The target was 2-C-methyl-D-erythritol 4-phosphate cytidylyltransferase.

Target sequence: MDYQVVVLAAGQGRRMGAGENKVLLDLAGAPVIVHTLRVFETDPSCKGIVLVIRDDEKEQFRALVEDYRLKKVRTFAEGGKERQESVRSGLGVIKMDQKEIVLIHDGARPFITHREIARVTEAAAESGAALLAVPVKDTIKQVADFTVERTLERKSLWAAQTPQAFRLFLIRRAHQESLETHFMGTDDVSLVEQMGLPVKIVEGSYRNIKLTTPEDLVIAQTFLQRGEE

Starting nanobody, numbered sequentially along the chain: EVQLVESGGGLVQPGGSLTLSCAASGSISNIYMMAWYRQAPGKKRELVAGILRNGYRMYMDSVKGRFTISRDNAKNSVYLQMNSLRAEDTAVYYCAAMYAGSDNPEIVPLYWGQGTLVTVSS

All structures and binding effects described here were predicted by computation, not measured.

## Design 1: A100E

The substitution A100E replaced a small alanine in the binder's CDR3 with a negatively charged glutamate. The starting design had no reliable placement on the target, so A100 had no assignable contacts. Predicted binding was diminished by the change. The variant could not be placed either, which left the loss unexplained, and the starting sequence remained the working design.

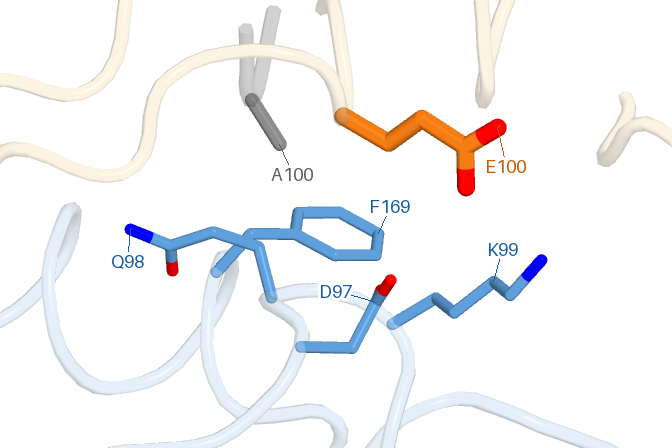
A100E is shown with the old side chain in gray, the new one in orange and target residues D97, Q98, K99 and F169 in blue. In every panel, a dashed line is a polar contact in that particular model; a bond that most other predictions lack is treated as absent in the text.

## Design 2: Y56Q

In CDR2, Y56Q exchanged an aromatic ring, whose target partners were unknown, for a flexible amide. Its effect on predicted binding was evaluated, and the call was unfavorable. No dependable pose emerged to show whether the ring had supplied useful packing. Y56 was kept.

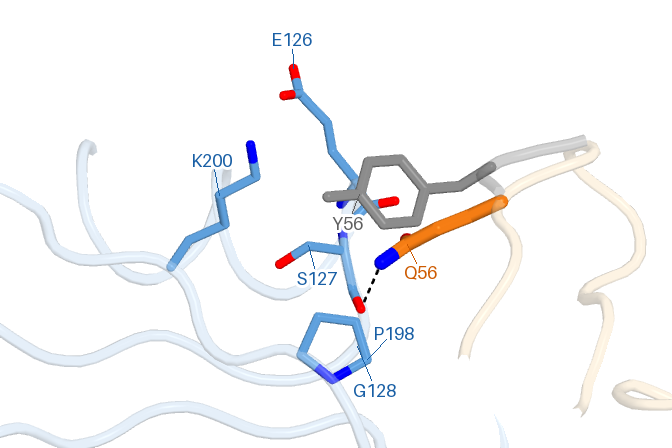
Y56Q is shown with target residues E126, S127, G128, P198 and K200.

## Design 3: I107Q

I107Q put a polar side chain in place of a hydrophobic CDR3 isoleucine, again with no contacts to go on. With this substitution made, the binder was expected to bind the target worse. Its position on the target stayed uncertain, so no structural reason could be given, and I107 was retained.

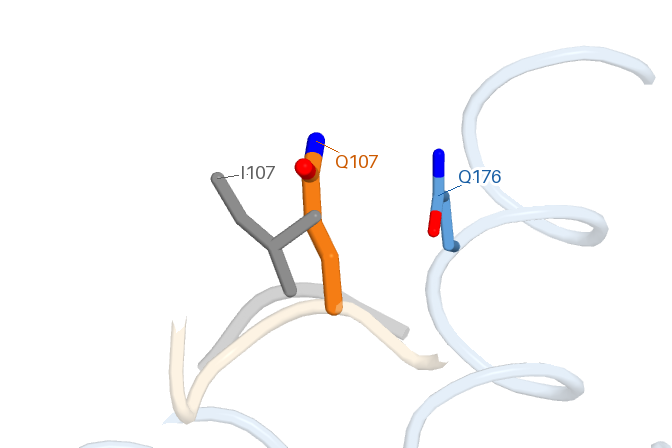
I107Q is shown with target residue Q176.

## Design 4: V108Y

V108Y swapped the neighboring CDR3 valine, whose contacts were likewise unresolved, for a much larger tyrosine. Versus the working design, the variant was predicted to bind worse. The ring may have been a poor replacement for a compact, branched side chain, though no trustworthy pose was available to support that idea. V108 stayed.

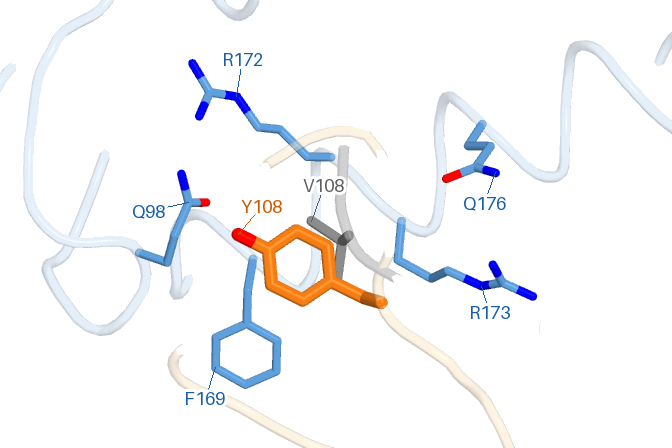
V108Y is shown with target residues Q98, F169, R172, R173 and Q176.

## Design 5: E106G

E106G removed the side chain of a CDR3 glutamate that had no defined target partners. Once this substitution was in place, the binder was modelled as binding more tightly, and the variant became the working design.

The binder could now be placed on the target, with G106 just brushing target R172 and Q176. Such faint contacts hardly explained the gain. More likely, the bulk or charge of glutamate had hindered the loop, or glycine's flexibility helped neighboring residues settle against the target.

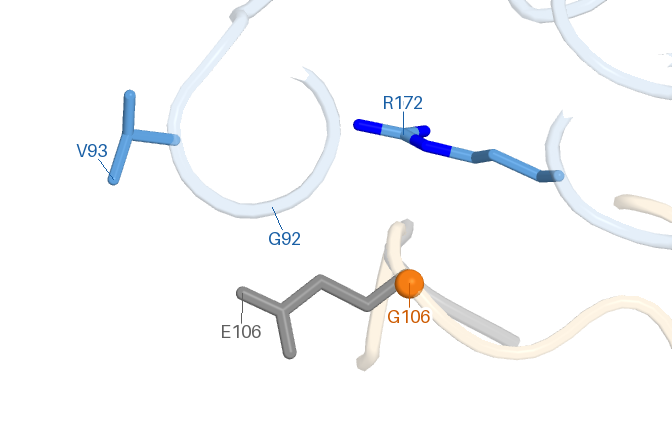
E106G is shown with target residues G92, V93 and R172.

## Design 6: V108Q

V108Q introduced a longer, polar side chain into CDR3. In the working design, V108 rested against target F169, R172 and R173, while its backbone formed hydrogen bonds to target R173 and Q176. The substitution greatly weakened predicted affinity and was dropped.

With Q108, the binder no longer had a well-defined pose. Valine probably suited the nonpolar surface offered by the phenylalanine ring and the arginines' hydrocarbon stems, and its fit may have held the backbone in position for hydrogen bonding. The earlier loss with tyrosine was also consistent with a need for a compact hydrophobic residue.

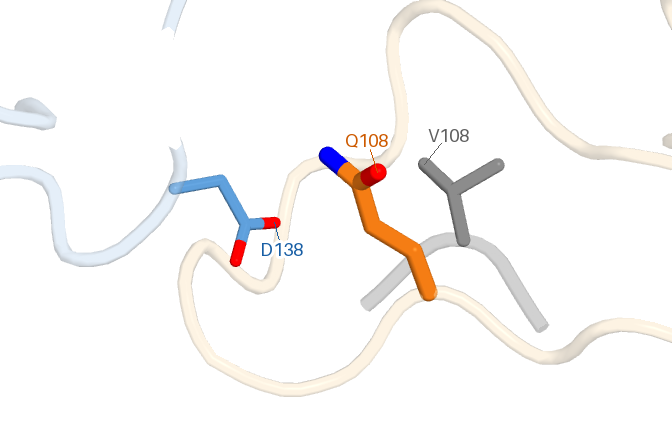
V108Q is shown with target residue D138, with the old binder laid onto the new pose.

## Design 7: R53D

R53D reversed the charge of a CDR2 arginine that had made no consistent contact with the target. Predicted binding was greatly enhanced, and the substitution joined E106G in the working design.

D53 lay against target K99 and formed salt bridges with both K99 and R167, although binder A100 lost its packing against target Q98. Charge complementarity was the likely reason for the gain. The two basic target residues would tend to repel an arginine, whereas an aspartate could pair with them.

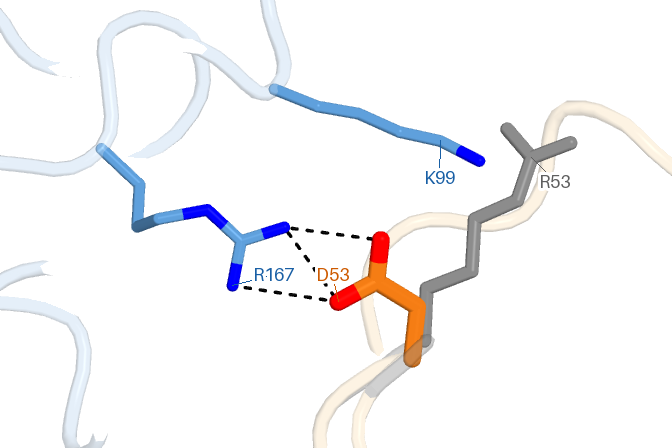
R53D is shown with target residues K99 and R167.

## Design 8: N54M

N54M placed methionine at a CDR2 position where asparagine had hydrogen-bonded to the backbone of target A125 and E126. When its computed effect on binding was assessed, the verdict was strongly unfavorable, and N54 was kept.

M54 only grazed target R167, and the hydrogen bonds were gone. An asparagine amide can pair with exposed backbone groups in a way that the largely nonpolar methionine cannot. The substitution apparently gave up those bonds without gaining useful packing in return.

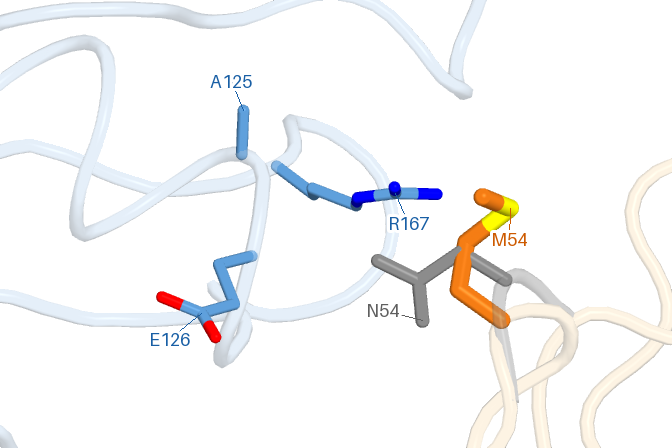
N54M is shown with target residues A125, E126 and R167.

## Design 9: D53S

D53S put a small, neutral serine in place of the aspartate that packed against target K99 and made salt bridges to K99 and R167. With serine there, the binder was predicted to bind far worse, so D53 remained.

The variant lost its reliable placement on the target. Had the benefit of R53D come only from removing arginine, serine might have served equally well. The result instead suggested that the negative charge itself helped anchor CDR2.

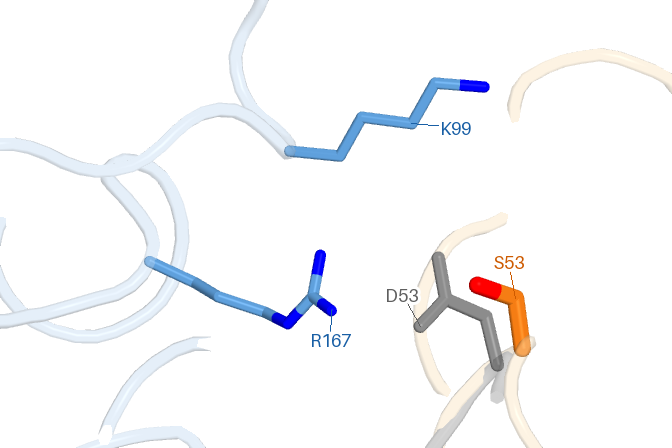
D53S is shown with target residues K99 and R167.

## Design 10: Y32V

In CDR1, Y32V substituted valine for a tyrosine that lay against target Q98, K99 and F169. Compared with the working design, the variant was predicted to bind better, and it was carried forward.

V32 still packed against target K99 and F169 but no longer against Q98. Binder D53 also lost its salt bridge to target K99 while keeping the one to R167. These losses did not account for an improvement. One possibility was that valine preserved the useful hydrophobic contact while crowding the interface less.

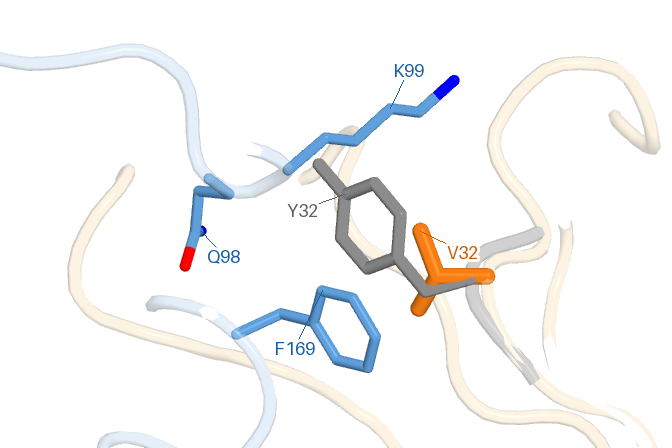
Y32V is shown with target residues Q98, K99 and F169.

## Design 11: D53E

D53E added one methylene group to the acidic CDR2 side chain, which at this stage formed a salt bridge with target R167. Once glutamate was introduced, the binder was expected to hold the target about as before.

E53 kept that salt bridge and added packing against target K99, with no evident benefit. Taken with the arginine and serine variants, this suggested that negative charge mattered more here than exact length. The working design retained D53.

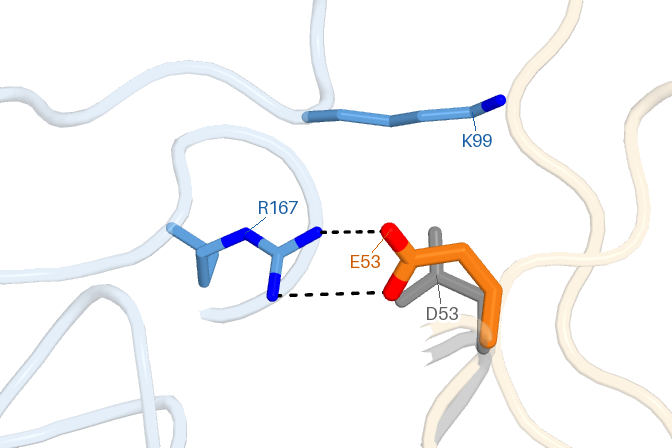
D53E is shown with target residues K99 and R167.

## Design 12: I107Q

I107Q was made again, now in a working design carrying Y32V, R53D and E106G, where I107 made only glancing contact with target Q98 and Q176. The substitution left predicted affinity essentially as it was and was not adopted.

Q107 formed a hydrogen bond to target Q98 through its backbone, and its side chain seemed to contribute little. The same change had been unfavorable in the starting sequence, a reminder that a substitution's computed effect can depend on the rest of the binder.

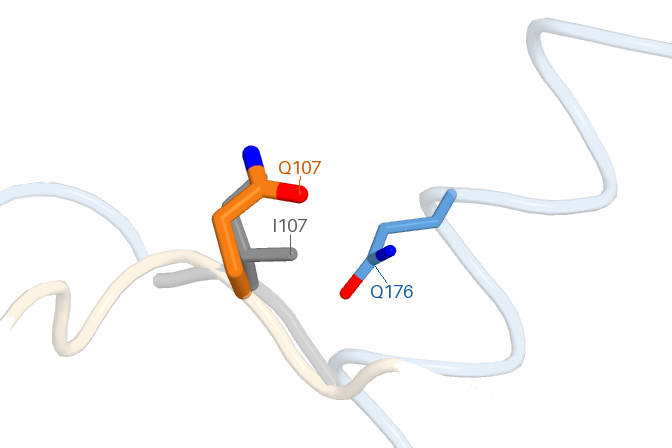
I107Q is shown with target residue Q176.

## Design 13: L52V

L52V shortened a CDR2 leucine that sat against target S127 and F169. Modelled binding was sharply diminished, and L52 was retained.

V52 lost the contact with S127 and scarcely reached F169. Binder D53 regained its salt bridge to target K99, but that did not compensate. Because both leucine and valine are hydrophobic, the likely difference was reach, with only leucine long enough to meet the target's ring properly.

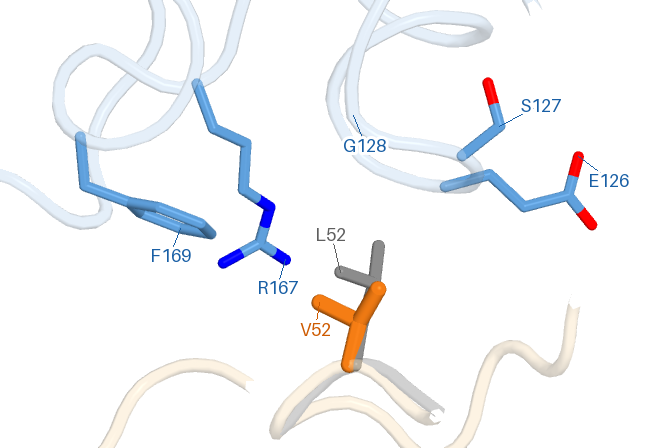
L52V is shown with target residues E126, S127, G128, R167 and F169.

## Design 14: G106S

G106S added a small hydroxyl-bearing side chain to the CDR3 glycine, which lightly touched target R172 and Q176. Its predicted effect on binding was judged neutral, and G106 stayed.

S106 kept only a faint contact with target Q176. The tolerance for serine suggested that glycine's unusual flexibility was not essential, and that E106G had helped mainly by removing the size or charge of glutamate.

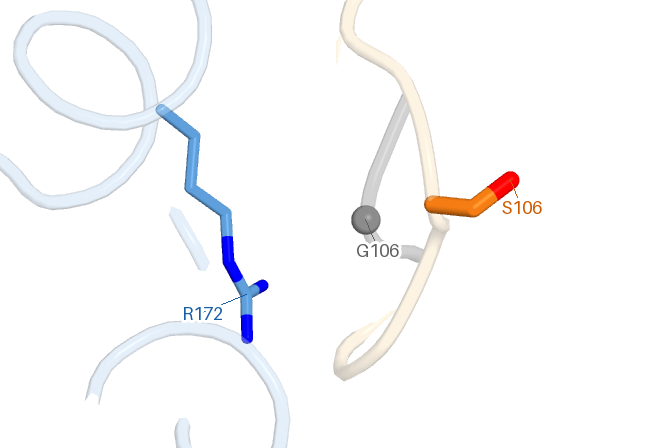
G106S is shown with target residue R172.

## The resulting design

The best design overall combined Y32V, R53D and E106G. It had a confidently modelled interface and was predicted to bind far better than the starting nanobody.

Final sequence: EVQLVESGGGLVQPGGSLTLSCAASGSISNIVMMAWYRQAPGKKRELVAGILDNGYRMYMDSVKGRFTISRDNAKNSVYLQMNSLRAEDTAVYYCAAMYAGSDNPGIVPLYWGQGTLVTVSS

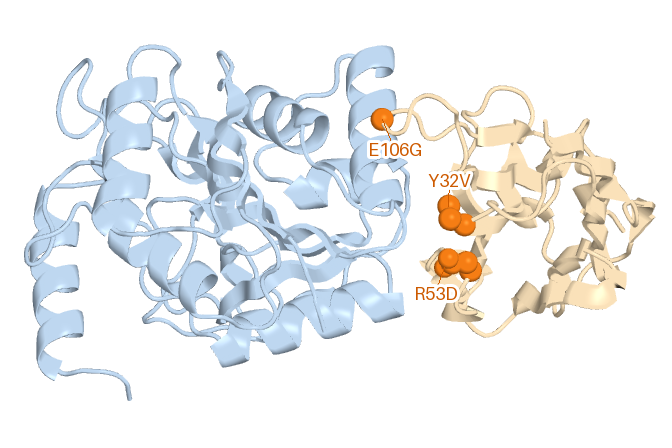
The whole final complex is shown with the target in pale blue, the binder in pale orange and the side chains that differ from the start as orange spheres.

## What the target favored

In the binder's CDR2, the predictions favored a leucine at position 52 to reach target S127 and F169, an acidic residue at 53 to pair with target R167, and an asparagine at 54 to hydrogen-bond to the backbone of target A125 and E126. Compact valines were preferred at binder positions 32 and 108, both against target F169, with the backbone of V108 bonding to target R173 and Q176. Binder position 106 did best small and uncharged, while 107 accepted isoleucine or glutamine once the interface was established.

Binder Y56 packed against target E126 and S127, and binder A100 against target Q98, though replacements for them were tried only in the starting sequence. Other modelled contacts went untested: binder L47 met target L197, M58 met target P198, M98 met target F169, L170 and R173, and the backbone of P105 bonded to target Q98 and R172.

The predictions argued against shortening binder residue 52, removing the negative charge at 53, giving up the hydrogen bonds at 54, placing glutamate at 106 or putting a larger, more polar residue at 108. Overall, they favored well-sized hydrophobic side chains around target F169, supported by a salt bridge to R167 and by hydrogen bonds involving the backbones of both chains.